Target, UPF0122 protein GX695_05845 from Acholeplasmatales: MNLLQKQQYYINLYDFYGDLLTEKQQIYFKDYYFDDLSLAEIAINHEVSRNAVYDSISKVYKLLENYEKKLGLLDKFQKREKLFAEYKNFNEDKINEIINKLQNIE
Starting binder, which serves as the first template: SHSPREINRAYLRFYLRMRASGLADAREARLNGSIFAFFLKVTDGEAEFRRTVESFRRAVRRSGFSEDMKRRLLFGFDIMEELYQ

Co-folded model of the target and the binder:
Amino acid sequence: MNLLQKQQYYINLYDFYGDLLTEKQQIYFKDYYFDDLSLAEIAINHEVSRNAVYDSISKVYKLLENYEKKLGLLDKFQKREKLFAEYKNFNEDKINEIINKLQNIE
Amino acid sequence: SHSPREINRAYLRFYLRMRASGLADAREARLNGSIFAFFLKVTDGEAEFRRTVESFRRAVRRSGFSEDMKRRLLFGFDIMEELYQ
Repeated sequence: MNLLQKQQYYINLYDFYGDLLTEKQQIYFKDYYFDDLSLAEIAINHEVSRNAVYDSISKVYKLLENYEKKLGLLDKFQKREKLFAEYKNFNEDKINEIINKLQNIE
Repeated sequence: SHSPREINRAYLRFYLRMRASGLADAREARLNGSIFAFFLKVTDGEAEFRRTVESFRRAVRRSGFSEDMKRRLLFGFDIMEELYQ
């Protein structure tokens, strides 16, 4: 996975699990990924060491991956989106088929 | 036409509403949540959403699903219309 794919992966996980993080963890993650601040800039803005910011973001990666391992919300979302594209223009005789396929994902 | 982020938020709000009812287990809430996400993805505006929900109600009522499954799906459809604002 290249750098851009890895960044997008964690942004996607944050969309699902960000509310489970502490307020400080959310702030540092947003500063880094959404506001494109460097670790040094974040540290200055919040009057902490660069290592403290780095450690917080590193812990967030582990938390987000663990939530996804246990809950699979991003994986299920991606499977649903693939299914939705297949059935975008469904007719009524496909409805029970759609429900059954969604049941298999969930 | 909702964005993926909006659909995910609507799914989570719906899931929590179903669980808070005390009438839906986790699997049932997830299934109905994914159906709600489907409606938001494939419909454009309230009128089309409501017609689509009604089409699903008709199909479920006529289906070979168990009576318990029909009851759970129909309850979910009622909640979807409640939350569609």

Every structure and every binding outcome described here is the output of a structure prediction model, not a laboratory measurement.

## Variant 1: R27→Q/L73→W

This variant is a much poorer predicted binder, so the template stays as it is. In the template, R27 on the binder's helix 2 has no steady contact with the target, while L73 on helix 4 rests against the target's I99. With both mutations in place, the model no longer settles on a placement for the binder, so there are no new contacts to read. Tryptophan is far bulkier than leucine and may not fit beside I99, but the pair cannot show which mutation does the harm.

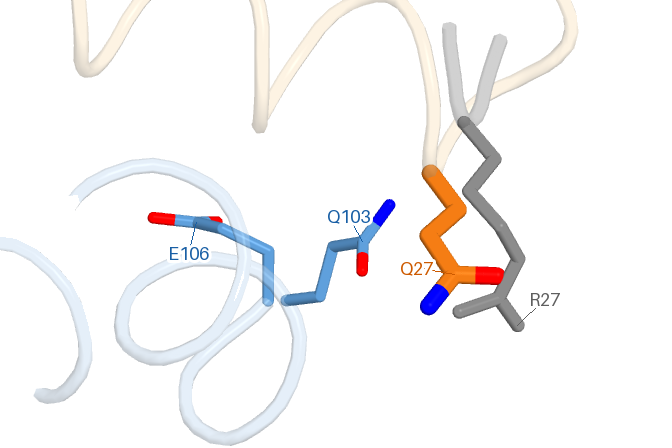
Close-up of R27→Q in the binder, with the old side chain in gray, the new one in orange and the target's Q103 and E106 in blue. The close-ups each come from a single predicted structure, whose polar contacts are dashed; a bond that most other predictions lack is treated as absent in the text.

## Variant 2: Y11→R/M69→R

Here there is a predicted gain, and both mutations are carried forward into a new template. Y11, on helix 1, only grazes the target's R80 and E106, and M69, on helix 4, only grazes I99 and Q103. Afterwards R11 lies along R80, despite the two like charges, and R69 hydrogen-bonds to the target's N100. Nearby, the binder's N8 moves from F16 to F77 and gains a hydrogen bond to R80, while R27 now touches Q103. The salt bridge from R9 to the target's D19 is lost. Replacing methionine with arginine plausibly helps at 69 because a polar side chain can bond to N100, but the gain belongs to the pair.

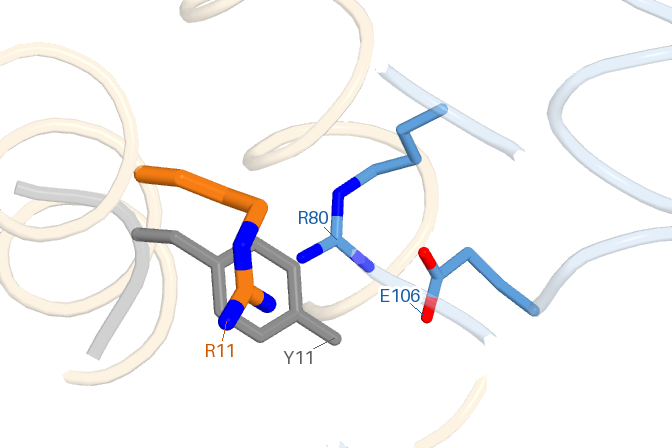
Close-up of Y11→R in the binder, with the target's R80 and E106.

## Variant 3: R11→L

Predicted binding is reduced, and the template keeps R11. This single mutation tests one half of the previous pair. R11 lies along the target's R80, whereas L11 has no steady contact with the target at all. Around it, N8 loses both F77 and its hydrogen bond to R80, and R27 lets go of Q103; S34 picks up L102, which does not make up the difference. Leucine is shorter than arginine and uncharged, so it may simply fail to reach and order this polar patch. The result favors arginine over leucine at 11, but does not say how much of the earlier gain came from this position.

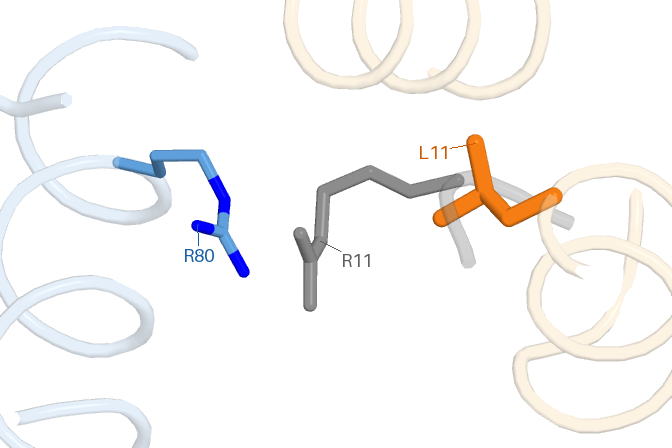
Close-up of R11→L in the binder, with the target's R80.

## Variant 4: P4→I/F56→Y

The modelled interaction gets much weaker, and neither mutation is kept. At the start of helix 1, P4 touches only the target's F77, while I4 reaches N12, D15, F16 and F77. On helix 3, F56 sits among F90, I95 and I99, but Y56 keeps only I95. R11 gains a salt bridge with E106, yet R5 loses its own with D15, and N8 loses F77 and R80. More contact at position 4 clearly does not rescue the design. Tyrosine's added hydroxyl may be unwelcome in the nonpolar pocket around F56, though P4→I could also be responsible.

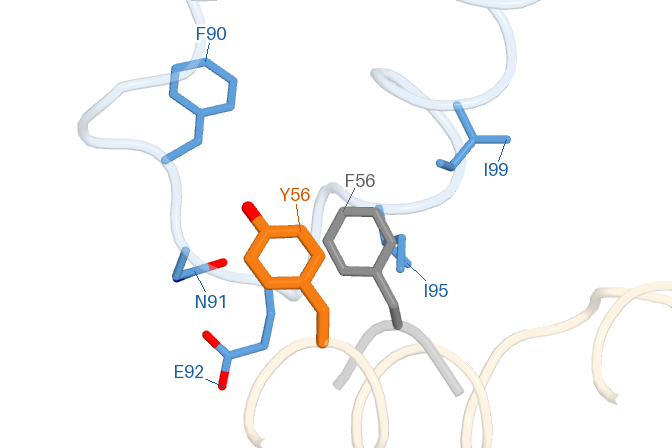
Close-up of F56→Y in the binder, with the target's F90, N91, E92, I95 and I99.

## Variant 5: S34→K

Predicted affinity is far lower with this single mutation, and S34 stays. S34, on helix 2, hydrogen-bonds to the target's E106 and rests against it. A lysine might be expected to attract the negative E106, yet the model finds no settled placement for the binder once K34 is there. The likeliest reason is size: a long side chain replaces a small one at a close contact.

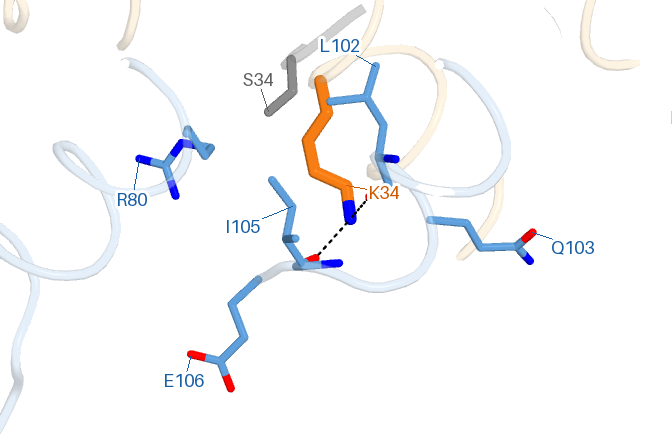
Close-up of S34→K in the binder, with the target's R80, L102, Q103, I105 and E106.

## Variant 6: S34→A/F56→I

This double mutation gives a large predicted loss, and the template is unchanged. A34 still touches E106 and adds L102, but it cannot make serine's side-chain hydrogen bond. I56 keeps F90 and I95, gains E92 and loses I99. Other contacts slip too: R27 leaves Q103, V42 leaves K88 and A59 leaves I95, while I35 gains I99. Isoleucine is nonpolar like phenylalanine but lacks the flat ring, which may matter among F90, I95 and I99. The lost hydrogen bond at 34 is an equally open explanation.

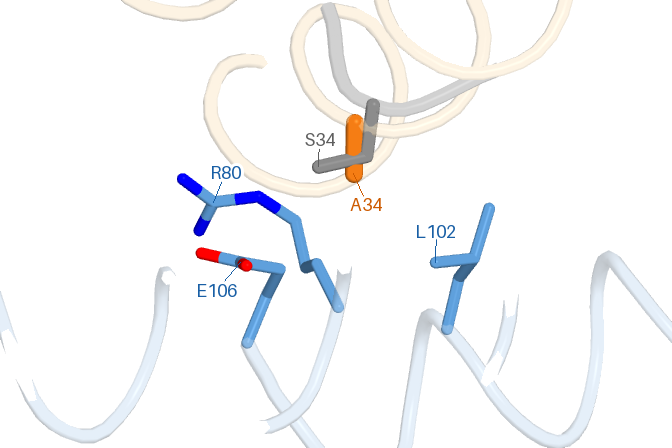
Close-up of S34→A in the binder, with the target's R80, L102 and E106.

## Variant 7: P4→N/F38→I

As a predicted binder this variant is much poorer, so P4 and F38 remain. P4 touches the target's F77. F38, in the middle of helix 2, is surrounded by F84, Y87, F90 and I98, a largely aromatic pocket. With both mutations the model finds no settled placement. Isoleucine offers no ring to stack with so many aromatic neighbours, a plausible cause, but P4→N changes at the same time.

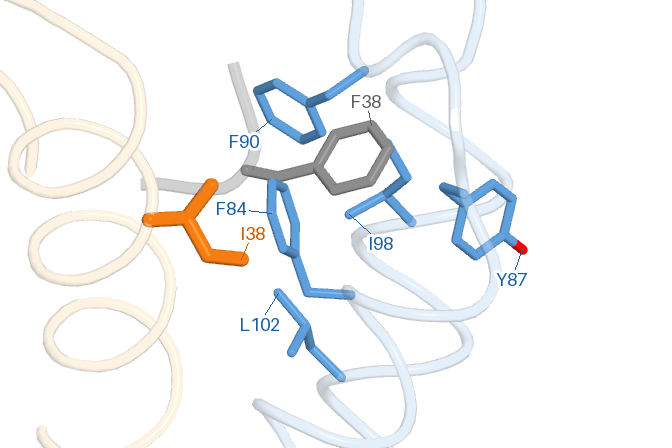
Close-up of F38→I in the binder, with the target's F84, Y87, F90, I98 and L102.

## Variant 8: R30→L/R58→K

There is a predicted loss, and both arginines stay in the template. R30, on helix 2, forms a salt bridge with the target's E106 and a hydrogen bond to its backbone, although the positive K76 is also close. L30 still touches E106 but can make neither bond. On helix 3, R58 holds a salt bridge with E92; K58 keeps the charge yet has no steady contact, and neighbouring R62 loses its bridge to E92 as well. The loss of charge pairing is a reasonable explanation, without telling us which position matters more.

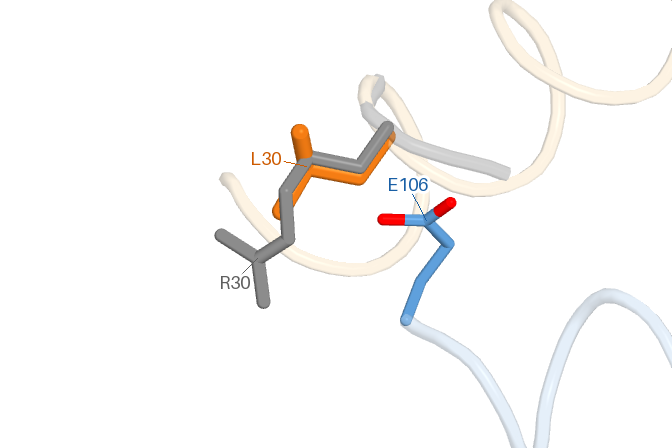
Close-up of R30→L in the binder, with the target's E106.

## Variant 9: I7→L/R62→D

Predicted binding is essentially unchanged, and the template is kept. I7, on helix 1, only grazes the target's F84, while L7 settles against it. R62, on helix 3, gives up its salt bridge with E92, since D62 carries the same negative charge as its former partner. K41 also loses its salt bridge with E81. The extra nonpolar contact at F84 may offset the lost charge pairs, or those pairs may contribute little; the double mutation leaves both possible.

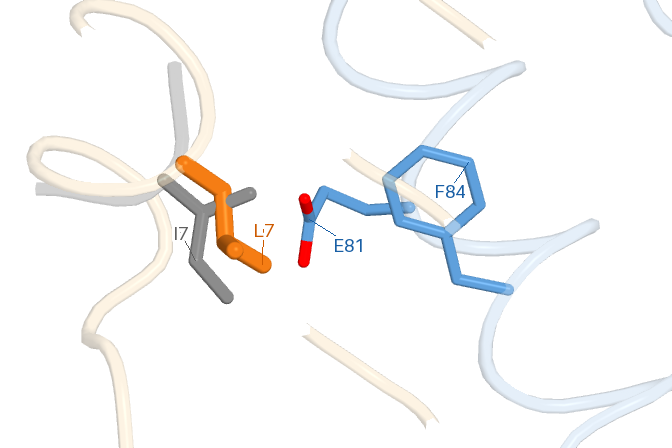
Close-up of I7→L in the binder, with the target's E81 and F84.

## Variant 10: I35→V/A59→R

The modelled interaction is much weaker, and neither mutation is carried forward. I35 lightly touches the target's I99 and L102 from helix 2, and A59 rests against I95 from helix 3. The model no longer settles on a placement for the binder. Trimming isoleucine to valine is a small change, so the long, charged arginine beside nonpolar I95 is the more suspect of the two, though this remains an inference.

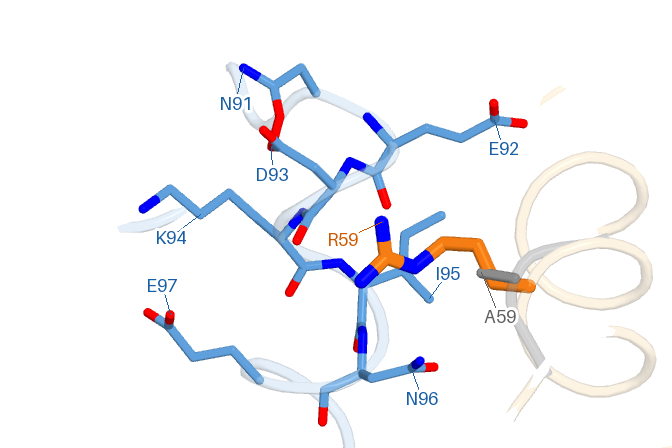
Close-up of A59→R, with the variant laid onto the earlier design's pose, and the target's N91, E92, D93, K94, I95, N96 and E97.

## Variant 11: N8→W

Predicted affinity is lower, and N8 stays. In the template, N8 on helix 1 touches the target's F77 and hydrogen-bonds to R80. W8 has no steady contact with the target, despite its large surface. R11 also leaves R80 and R27 leaves Q103, while T52 gains F90 and F56 gains I98. Tryptophan is probably too large for a place that suits a compact polar side chain.

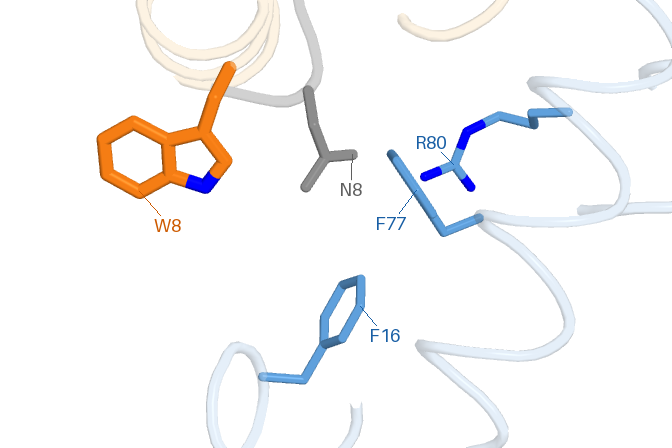
Close-up of N8→W in the binder, with the target's F16, F77 and R80.

## Variant 12: R27→K/F38→M

A large predicted loss follows, and the template does not change. R27 touches Q103 and hydrogen-bonds to its backbone, whereas K27 only grazes it. M38 keeps F84 and I98 but loses Y87 and F90. N8 loses F77 and R80, and R30 loses its hydrogen bond to the backbone of E106, while K41 now touches E81. Methionine is nonpolar but not aromatic, which may explain why it holds less of this pocket; the share due to R27→K is unknown.

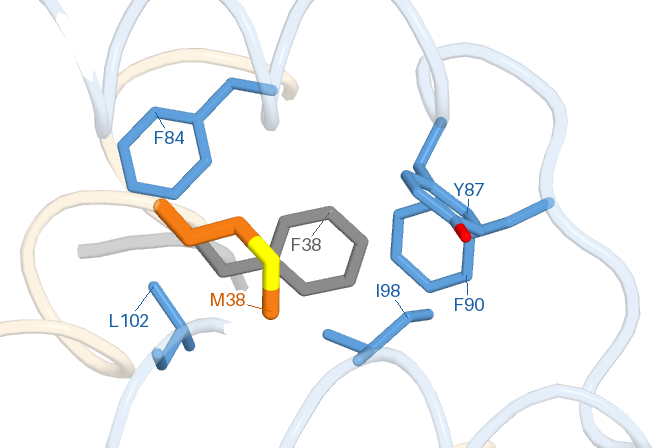
Close-up of F38→M in the binder, with the target's F84, Y87, F90, I98 and L102.

## Variant 13: R27→Q/T52→L

This pair, too, is a much poorer predicted binder, and it is set aside. R27 has its contact and backbone hydrogen bond at the target's Q103, and T52, on helix 3, only brushes F90. No settled placement appears for the variant. The template's contacts do not explain so large a drop: T52 is peripheral, and glutamine is still polar.

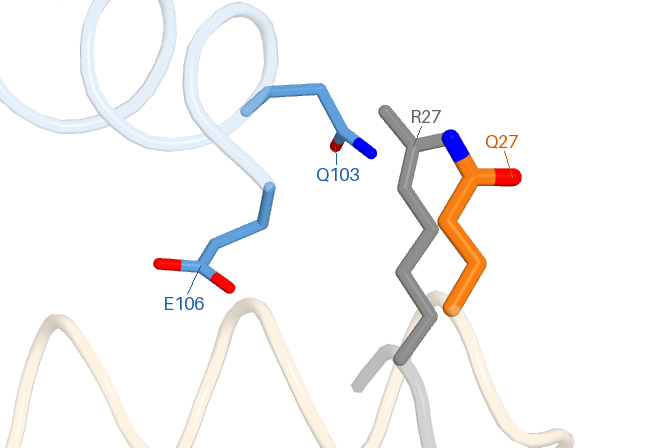
Close-up of R27→Q in the binder, with the target's Q103 and E106.

## Variant 14: A37→Y

With this single mutation, predicted binding is strongly reduced, and A37 stays. The small A37, on helix 2, rests against the target's F84. Y37 keeps F84, adds F77 and hydrogen-bonds to E81, which looks like an improvement on paper. Yet N8 loses F77 and R80, and R11 loses R80. The bulk of tyrosine probably crowds out neighbouring contacts, a reminder that new contacts at one residue can cost more elsewhere.

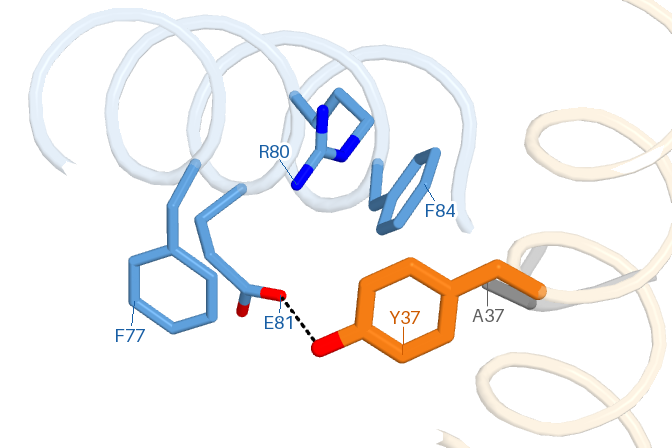
Close-up of A37→Y in the binder, with the target's F77, R80, E81 and F84.

## Variant 15: N8→I

The result is a much weaker modelled interaction, and the template keeps N8. I8 turns to the target's F16, giving up F77 and the hydrogen bond to R80. P4 also loses F77, R11 loses its contact with R80 and R27 loses Q103. R11's new salt bridge with E106 and I35's contact with I99 do not compensate. Isoleucine cannot hydrogen-bond through its side chain, which fits the loss beside R80.

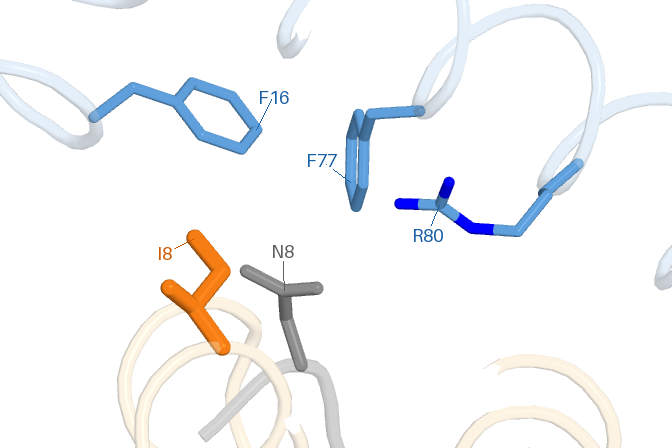
Close-up of N8→I in the binder, with the target's F16, F77 and R80.

## Variant 16: K41→A

This variant is a better predicted binder and becomes the new template, now carrying Y11→R/M69→R/K41→A. K41, on helix 2, touches the target's F84 and forms a salt bridge with E81. A41 gives up the salt bridge but still rests against F84, and its backbone now hydrogen-bonds to K88. S34 also gains L102 and T52 gains F90. A small nonpolar residue may simply sit more comfortably against F84 than a long charged one, at a gain that outweighs the lost charge pair.

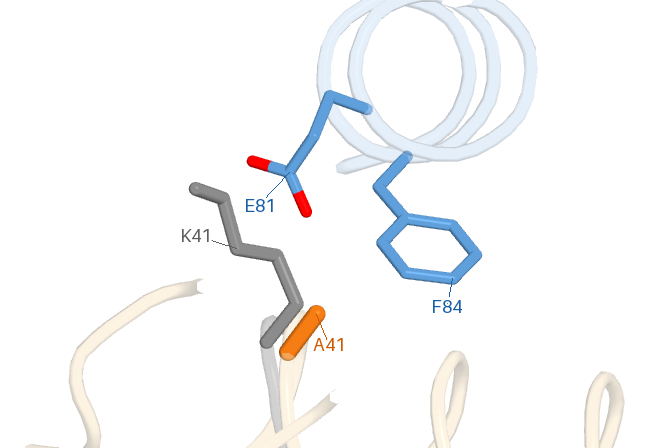
Close-up of K41→A in the binder, with the target's E81 and F84.

## Variant 17: R5→Y/R11→A

There is a predicted loss, and R5 and R11 both stay. R5, on helix 1, touches the target's D15, F16 and F77 and forms a salt bridge with D15; Y5 only grazes D15. A11, like L11 before it, has no steady contact with the target. R69 also loses a hydrogen bond to Q103. Alanine is too short to replace arginine's reach, so position 11 may account for some of the loss, but R5→Y cannot be cleared.

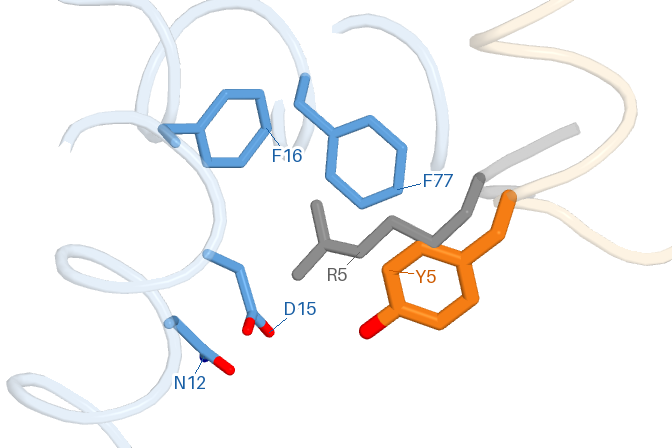
Close-up of R5→Y in the binder, with the target's N12, D15, F16 and F77.

## Variant 18: R5→L/R27→E

Predicted affinity barely moves, and the template stays in place. L5 loses the salt bridge with the target's D15 but keeps its contact with F77. E27 replaces R27's contact at Q103 with a hydrogen bond. Leucine's nonpolar side chain suits F77, which may balance the missing charge pair. At 27, a negative side chain does as well as a positive one in this pairing, so positive charge does not look essential there.

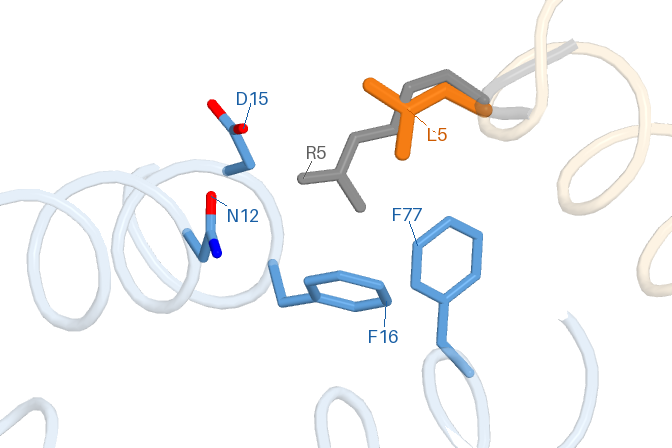
Close-up of R5→L in the binder, with the target's N12, D15, F16 and F77.

## Variant 19: A59→I/F65→M

The model sees no real difference here, and neither mutation is adopted. I59 keeps the target's I95 and adds E92. F65, in a loop, touches N96, I99 and N100, but M65 only grazes N96 and I99. R62 loses its salt bridge with E92. The larger nonpolar side chain at 59 may offset what is lost at 65 and 62.

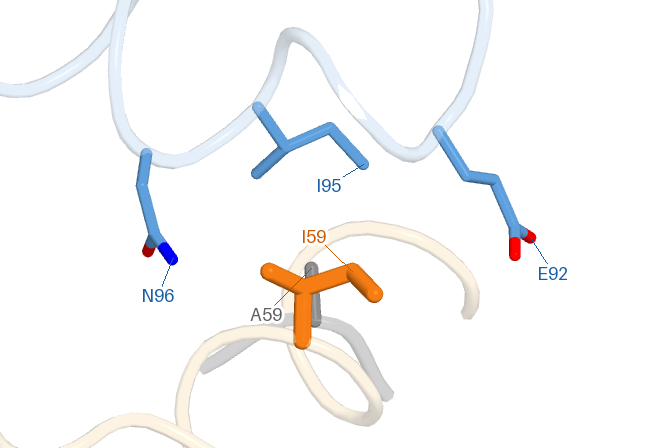
Close-up of A59→I in the binder, with the target's E92, I95 and N96.

## The best design

The best design is the template from variant 16, which differs from the start by Y11→R/M69→R/K41→A and is a much better predicted binder than the start.

Best binder: SHSPREINRARLRFYLRMRASGLADAREARLNGSIFAFFLAVTDGEAEFRRTVESFRRAVRRSGFSEDRKRRLLFGFDIMEELYQ

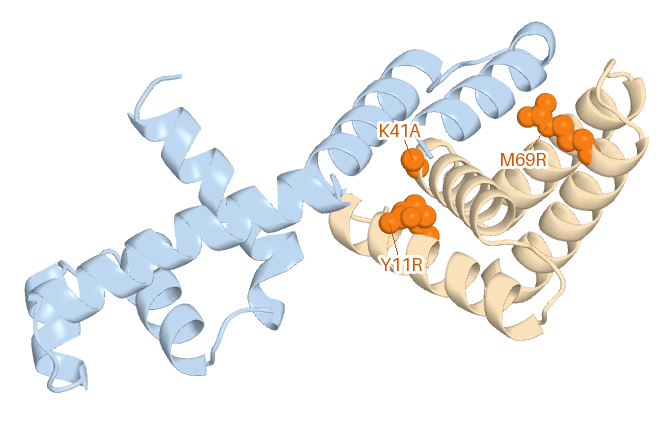
The whole complex, with the target in pale blue, the binder in pale orange and the side chains that differ from the start shown as orange spheres.

## What this target wants from a binder

The predictions favor a nonpolar, largely aromatic core. F38 faces the target's F84, Y87, F90 and I98, and F56 faces F90, I95 and I99. Each substitute tried there, I or M at 38 and Y or I at 56, comes with a large predicted loss, though always alongside a second mutation. Keeping phenylalanine at both is the safer choice.

Around that core, small residues matter. A37 and A41 sit against F84, and single mutations favor alanine over tyrosine at 37 and over lysine at 41. S34 belongs beside E106, where lysine alone is strongly disfavored. At 59, isoleucine is tolerated in a pair, while a pair containing arginine fails.

On helix 1, N8 suits the space between F77 and R80, and both tryptophan and isoleucine are worse there. R11 is favored over leucine; alanine also fares worse, but only in a pair. R69 can bond to N100 and Q103, but its own share of the gain is untested.

Charge pairs deserve a case-by-case view. Keeping R30 near E106 and R58 near E92 is prudent, since losing both together weakens predicted binding. The bridges from R5 to D15 and from R62 to E92 look more dispensable, as variants without them can hold level. What to avoid, then, is bulk at the small positions, loss of the aromatic rings at 38 and 56, and the assumption that one more contact or salt bridge always means stronger predicted binding.